Scientist: The target is a bacterial ASCH domain-containing protein, or possibly one domain of it. Its sequence is MVAYNFKKQFVPLIEAGLKRQTIRAPRKRHTKPGEAIQLYTGMRTRACRKLVNPDPICISVEPLLMNDELGIKLDDRWLSQNALETLAVADGFSDWESCSRFFETVHGLPFQGVLIKWEPQEDNQ

The starting design is a 91-residue minibinder: QEERERERYEIAIFLGNLALANPNNPELQELRNYLKAKGGEYAQIARAIEAGKLPEREDEDQEFELDAESLEEYGFTPEEAALIVKAPESV

In silico complex, binder last:
Amino acid sequence: MVAYNFKKQFVPLIEAGLKRQTIRAPRKRHTKPGEAIQLYTGMRTRACRKLVNPDPICISVEPLLMNDELGIKLDDRWLSQNALETLAVADGFSDWESCSRFFETVHGLPFQGVLIKWEPQEDNQ
Amino acid sequence: QEERERERYEIAIFLGNLALANPNNPELQELRNYLKAKGGEYAQIARAIEAGKLPEREDEDQEFELDAESLEEYGFTPEEAALIVKAPESV
């Protein structure tokens, strides 16, 4: 199981179920489809708390390439302008421009990583 | 070696903060007490967090593998790994 931390700006969207994805840099191991994931904010601070209960389930992990001029490539296909804007909003940004500036600042562009999506689990009683 | 130690340190900071934020969660308090009893770096981190002596950090994108295999690779004992897997799931 992998635990993922989120900046405060994304917390309300995650808690409301409006953000169900994250774009992350490569690492030794990310989650995989069918695996539960844990979502936190403030992971290394006193503000640390879990955002979603029960722990949601990963439904996809897709290779992602982000380019300032070309947008986002998923599964060997560059997204249309409409799909690009939709993905940026789903990731918690106002639009693609805001999304691309965030990733340029944090990682630099071009950026290669993964798009991770999850679905909530219902509370079983 | 140094990367493994860094990762264990960061995981210990995460768990210490999670336990502090959940004082009524018995599994997190058991984990915290177990690690404090082990002594060394873990006990020092736990006490520093409780005393407010660790520097606050910017909240950044971060990930931790919290499965037993990964935790044992980082140098946690099997007993520690089992507690670390179970306690955050109960939050």

Where does it sit?

Colleague: Binder residues 62 to 66 run along the target's first strand, near target R24, R27 and R29. The binder's first helix lies against the target stretch from Y40 to C48. Every structure and binding outcome here is a prediction, not a measurement.

Scientist: Take the start as our template. Binder L66 pairs its backbone with target M1 and rests on A3. Would L to R at position 66 disrupt binding?

Colleague: Yes, predicted binding is severely disrupted. No reliable bound arrangement emerges, so the new contacts are unknown. A long, charged side chain probably suits this nonpolar spot poorly.

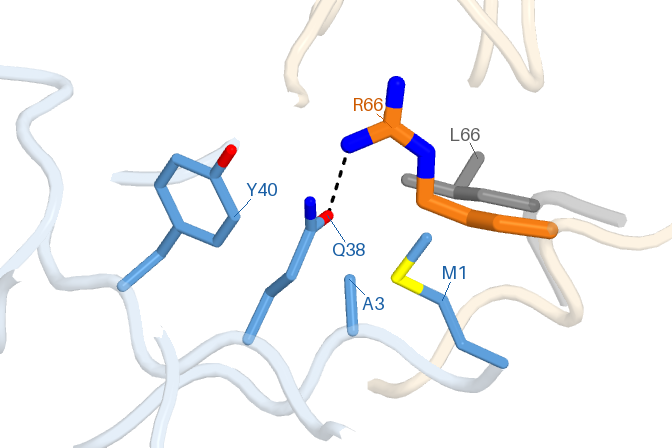
L to R at position 66 near target M1, A3, Q38 and Y40, with the old side chain gray, the new orange and target residues blue. These views use one predicted model apiece and draw its polar contacts as dashes; the discussion ignores those that don't recur across predictions.

Scientist: Binder D67 forms a salt bridge with target R29. Would D to Q at position 67 hurt?

Colleague: Yes, it's predicted to hurt badly. Q67 touches target V2 and hydrogen-bonds to the R29 backbone, but the binder shifts, and its D59 and E60 lose hydrogen bonds. The charge pair may help hold the strand in place.

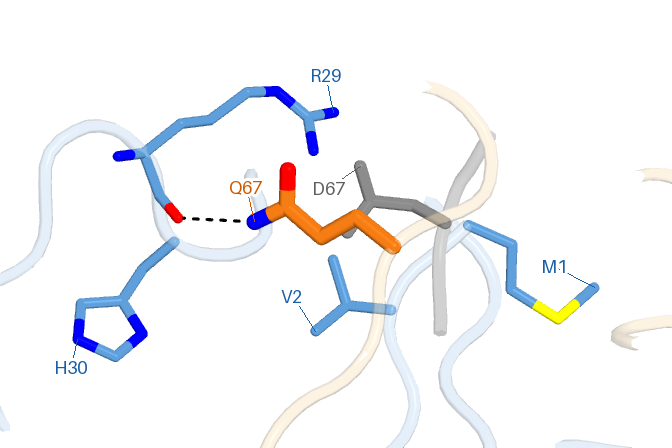
D to Q at position 67 near target V2 and R29, with the old binder overlaid on the new pose.

Scientist: Binder F64 pairs its backbone with target A3 and leans on M43. What would you expect from F to N at position 64?

Colleague: Expect much weaker binding. The binder moves, and N64 pairs with target N5 instead. A small polar group likely cannot cover M43, letting the strand slip.

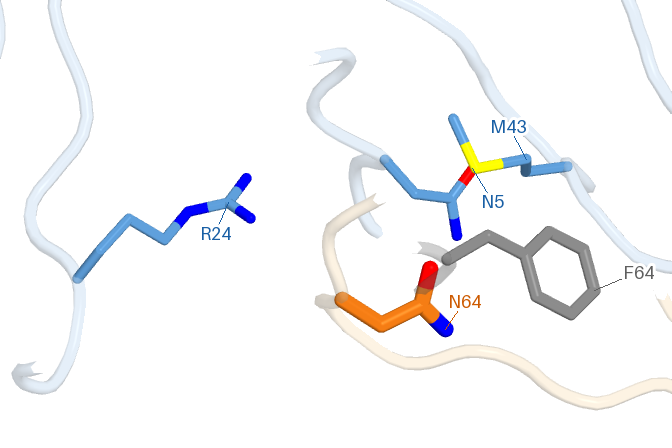
F to N at position 64 near target N5, R24 and M43, with the old binder overlaid on the new pose.

Scientist: Binder R57 lies against target R44, positive beside positive. Does R to E at position 57 bind more poorly?

Colleague: No, predicted binding is comparable. E57 gains a salt bridge with R44, while binder D59 loses its hydrogen bond to target N5. The changes may cancel, or an exposed charge pair may be worth little. The template stays.

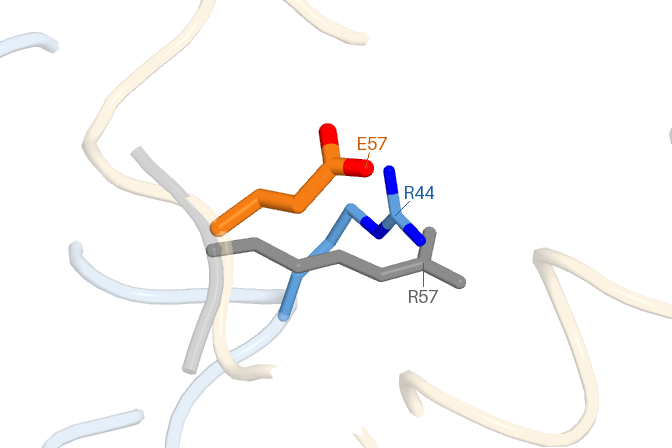
R to E at position 57 beside target R44.

Scientist: In the first helix, N17 touches target T45 and hydrogen-bonds to the R46 backbone. Is N to Y at position 17 likely to make the binder stickier?

Colleague: Yes, it's predicted to be stickier. Y17 gives up that hydrogen bond but spreads across target R44, T45 and R46. The broad ring probably covers more of the loop. This variant becomes the template.

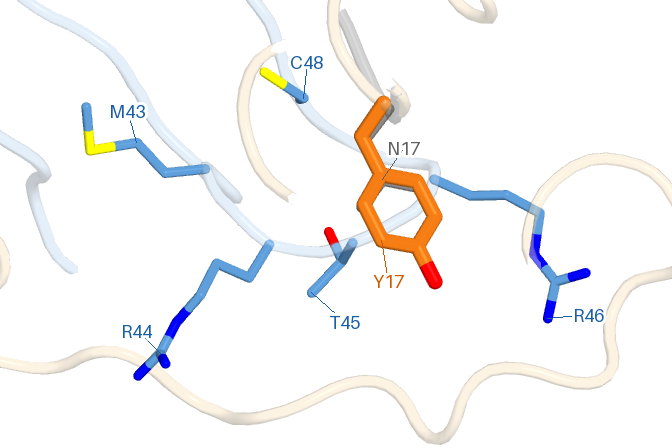
N to Y at position 17 beside target R44, T45 and R46.

Scientist: With Y17 lying on that loop, what's the verdict on Y to F at position 17?

Colleague: Indifferent: no real change is predicted. F17 covers the same target residues, suggesting the ring matters more than the hydroxyl. Y17 stays.

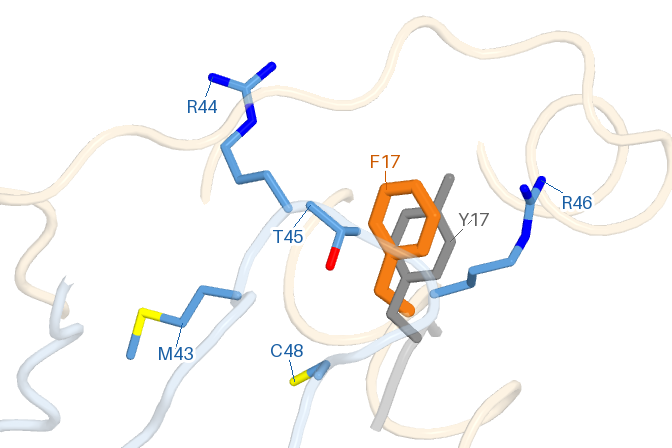
Y to F at position 17 beside target R44, T45 and R46.

Scientist: Binder L20 rests on target R46. Would L to I at position 20 disrupt binding?

Colleague: No, modelled binding looks undisturbed. I20 makes no lasting contact with the target, so that touch seems dispensable. We keep L20.

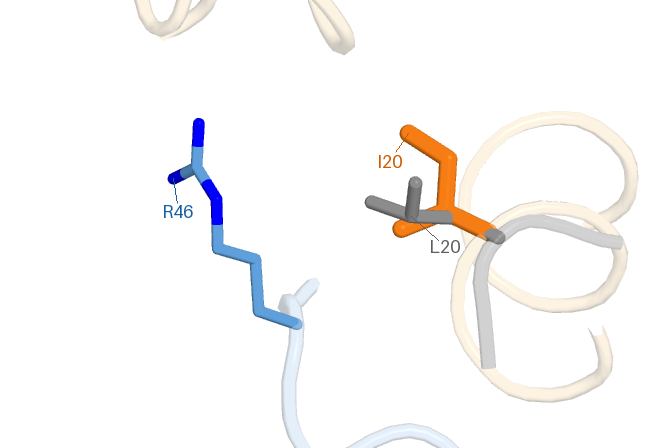
L to I at position 20 near target R46.

Scientist: Binder G16, in the same helix, has no consistent target contact. Would G to Y at position 16 hurt?

Colleague: No, it's predicted to help. Y16 makes no consistent contact either, so the interface doesn't explain the gain. Replacing a flexible glycine might steady the helix. The swap joins the template.

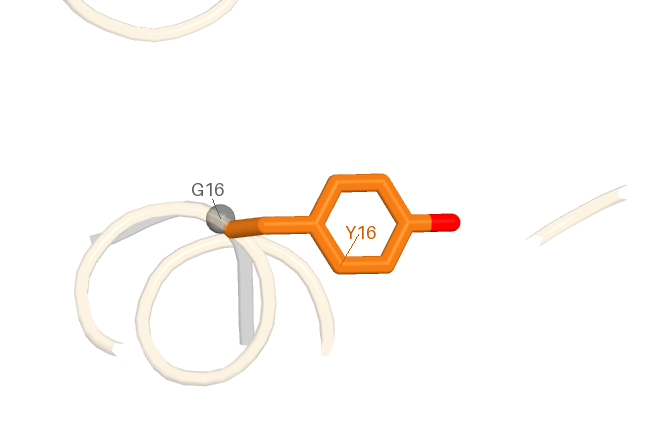
G to Y at position 16, with no target residue close enough to show.

Scientist: The binder's last residue, V91, sits against target K50. What would you expect from V to Q at position 91?

Colleague: Expect weaker binding, likely. Q91 only grazes target K50 and N53. Valine may fit the hydrocarbon part of the lysine better than a polar side chain does.

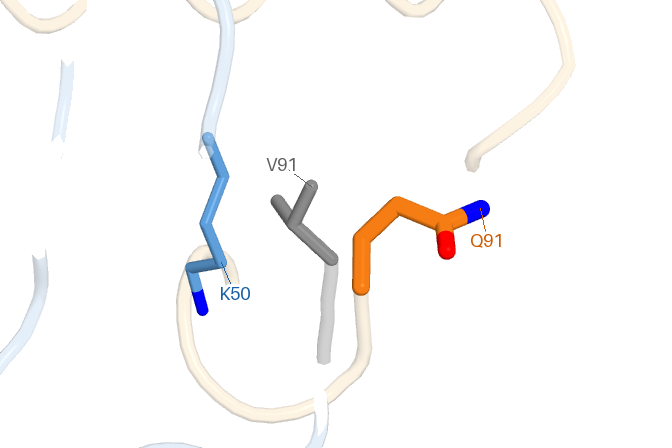
V to Q at position 91 near target K50.

Scientist: Binder I13 presses against target R44. Does I to Y at position 13 bind more poorly?

Colleague: Yes, that's the prediction. Y13 hardly reaches R44, and binder E10 stops packing against it too. The ring probably fits poorly where the compact isoleucine sits.

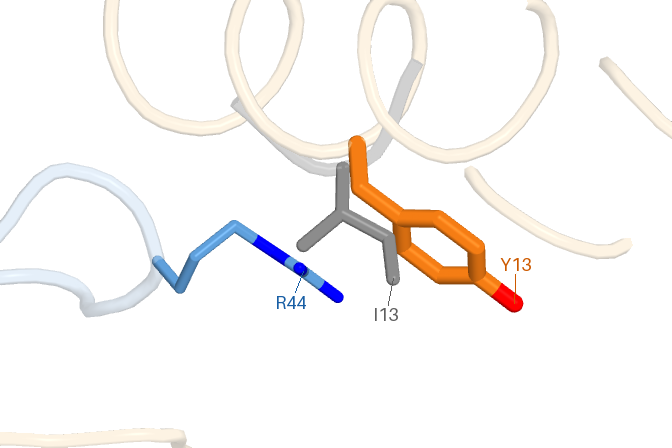
I to Y at position 13 near target R44.

Scientist: Binder E63 touches target Y4, R27 and H30, with salt bridges to R24 and R27. Is E to F at position 63 likely to be stickier?

Colleague: No, the prediction is less sticky. F63 keeps the packing and adds target V2, but both salt bridges go. Between these arginines, negative charge seems worth more than extra nonpolar contact.

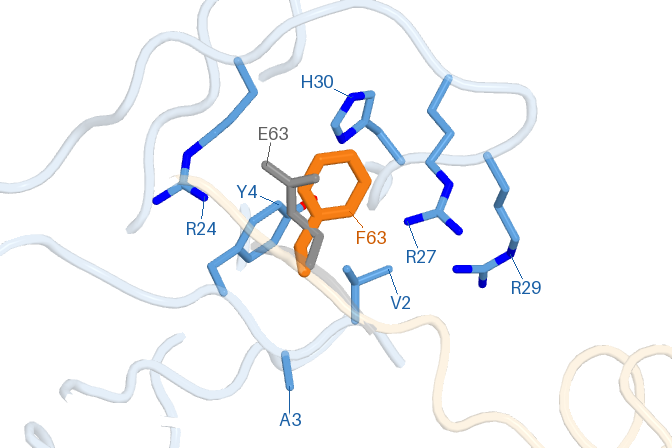
E to F at position 63 among target V2, Y4, R24, R27 and H30.

Scientist: Binder P88, in the last helix, makes a backbone hydrogen bond to target K50. What's the verdict on P to N at position 88?

Colleague: Neutral: predicted binding hardly changes. N88 hydrogen-bonds to target Q38 instead, apparently an even trade. The template keeps P88.

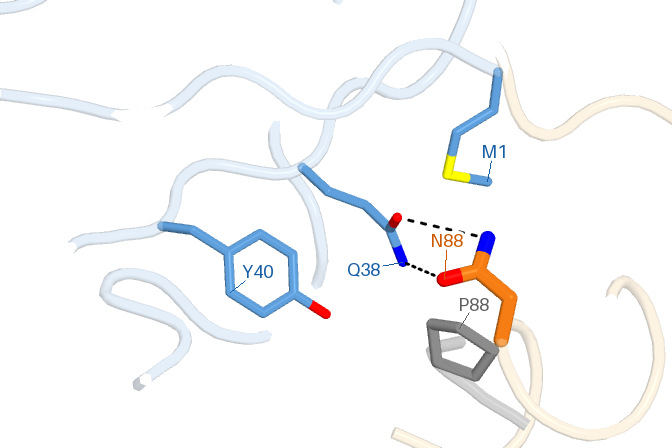
P to N at position 88 near target M1, Q38 and Y40.

Scientist: Starting again from that proline and its bond to target K50, would P to L at position 88 disrupt binding?

Colleague: No, it enhances predicted binding. L88 nestles against target M1 and makes a backbone hydrogen bond to Q38, while binder L66 also settles onto M1. Asparagine reaches Q38 without a gain, so nonpolar packing around the methionine is the likelier cause. L88 enters the template.

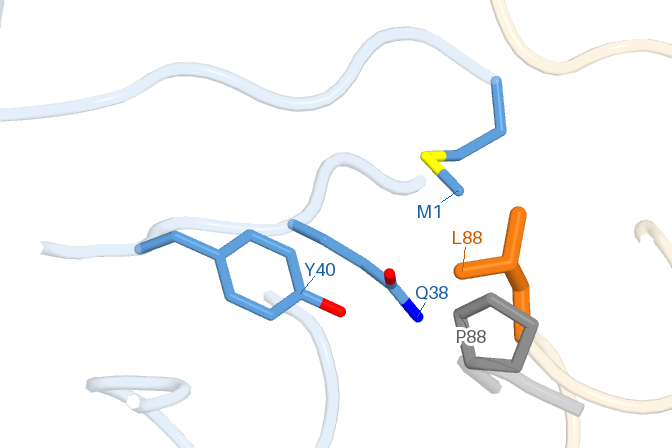
P to L at position 88 near target M1, Q38 and Y40.

Scientist: Back to binder F64, paired with target A3 and touching M43. Would F to M at position 64 hurt?

Colleague: No, likely no real effect. M64 preserves both contacts and also reaches target R44. Given the asparagine result, the position seems to need nonpolar bulk, though not necessarily a ring. F64 stays.

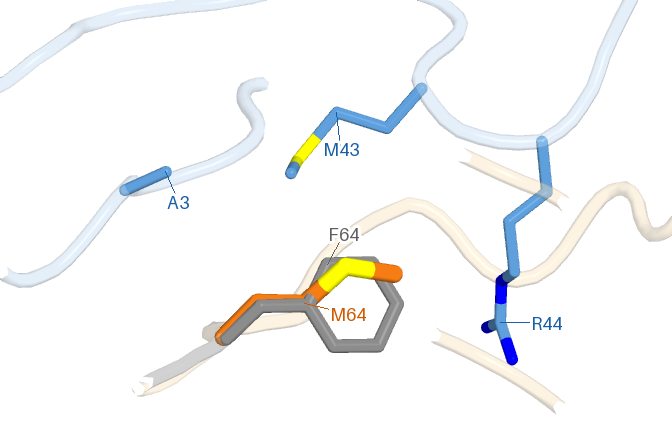
F to M at position 64 near target A3, M43 and R44.

Scientist: Binder A21 just brushes target C48. What would you expect from A to Q at position 21?

Colleague: Expect roughly unchanged binding. Q21 touches target R46 and C48 and hydrogen-bonds to the R46 backbone, while binder E56 loses its bond to that backbone. One may simply replace the other. We keep A21.

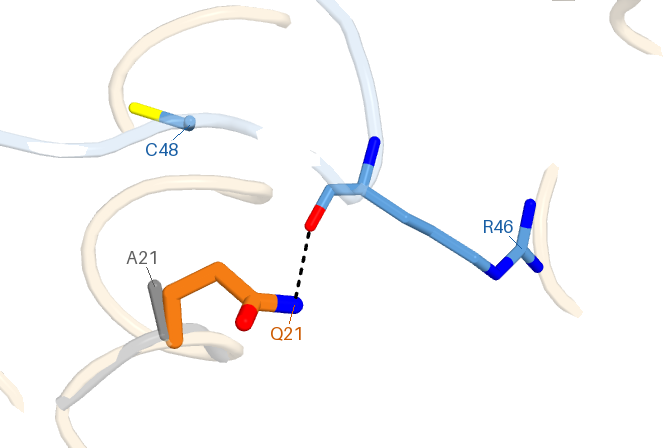
A to Q at position 21 near target R46 and C48.

Scientist: In the template, E56 has that bond and touches target T45. Does E to R at position 56 bind more poorly?

Colleague: No, computed binding is comparable, although R56 holds no stable target contact. The glutamate's bond comes and goes across variants, so it probably contributes little. The template is unchanged.

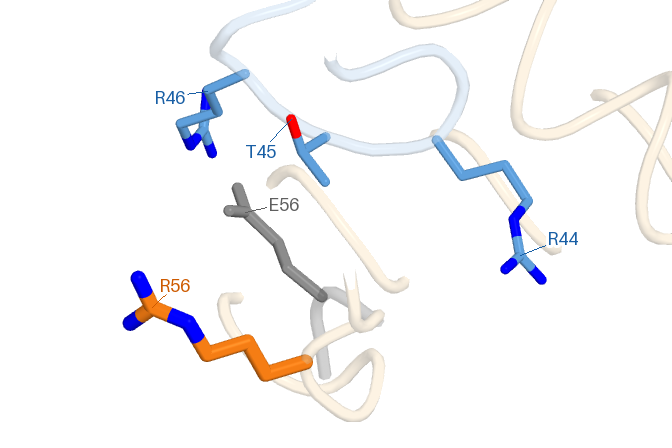
E to R at position 56 near target R44, T45 and R46.

Scientist: Binder F14 sits against target Y40, M43 and C48. Is F to Y at position 14 likely to be stickier?

Colleague: No, predicted binding is about the same. Y14 adds a hydrogen bond to Y40, but both it and binder L18 lose touch with C48, perhaps offsetting the gain. F14 stays.

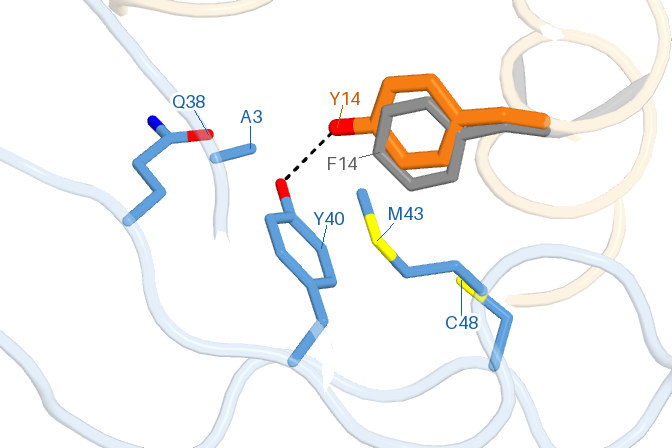
F to Y at position 14 near target Y40, M43 and C48.

Scientist: Binder Y17 covers target R44, T45 and R46. What's the verdict on Y to A at position 17?

Colleague: Unfavorable: weaker binding is predicted. A17 only skims target M43, T45 and C48. With tyrosine and phenylalanine both doing well, and asparagine less so, broad coverage looks like the requirement.

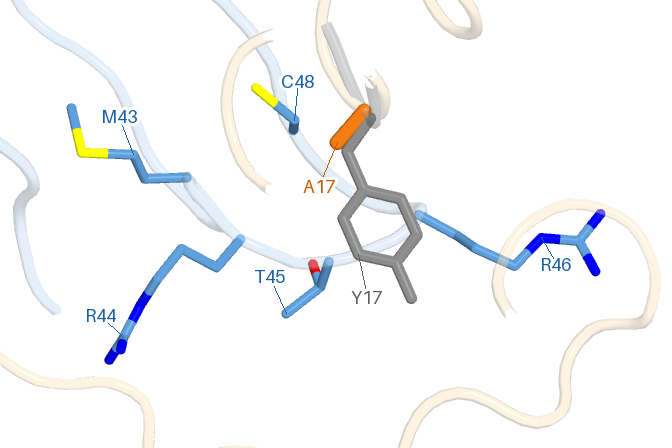
Y to A at position 17 near target M43, T45 and C48.

Scientist: Which design comes out best?

Colleague: The template carrying G to Y at position 16, N to Y at position 17 and P to L at position 88. Its modelled interface is confident, and it is predicted to bind far better than the start. Its sequence is QEERERERYEIAIFLYYLALANPNNPELQELRNYLKAKGGEYAQIARAIEAGKLPEREDEDQEFELDAESLEEYGFTPEEAALIVKALESV

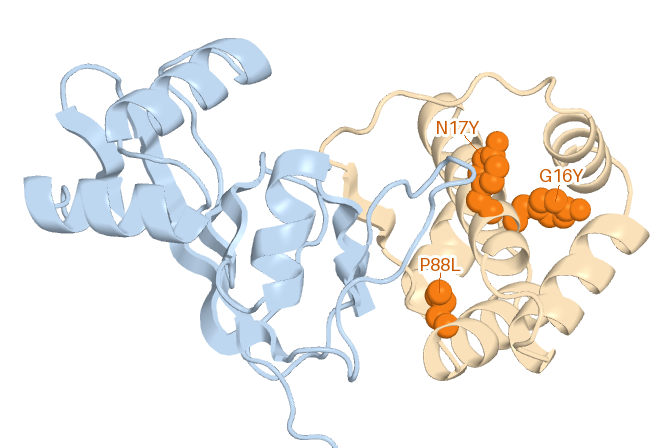
The final complex, with the target pale blue, the binder pale orange and the side chains changed from the start as orange spheres.

Scientist: So what does this target want from a binder?

Colleague: The predictions favor a strand paired with the target's first strand, with nonpolar bulk at binder position 64 over target M43 and leucines at 66 and 88 around M1. They favor acidic residues at 63, facing target R24 and R27, and at 67, facing R29.

On the helix, they favor an aromatic ring at 17 across target R44 to R46, isoleucine at 13, and either F or Y at 14. Tyrosine at 16 is favored without a clear contact, and valine suits 91. The swaps at 20, 21, 56 and 57 matter little, so an added hydrogen bond or salt bridge is no guarantee of improvement.

They argue against arginine at 66, small polar residues at 64, removing the charge at 63 or 67, a bulky ring at 13, glutamine at 91 and shrinking the side chain at 17.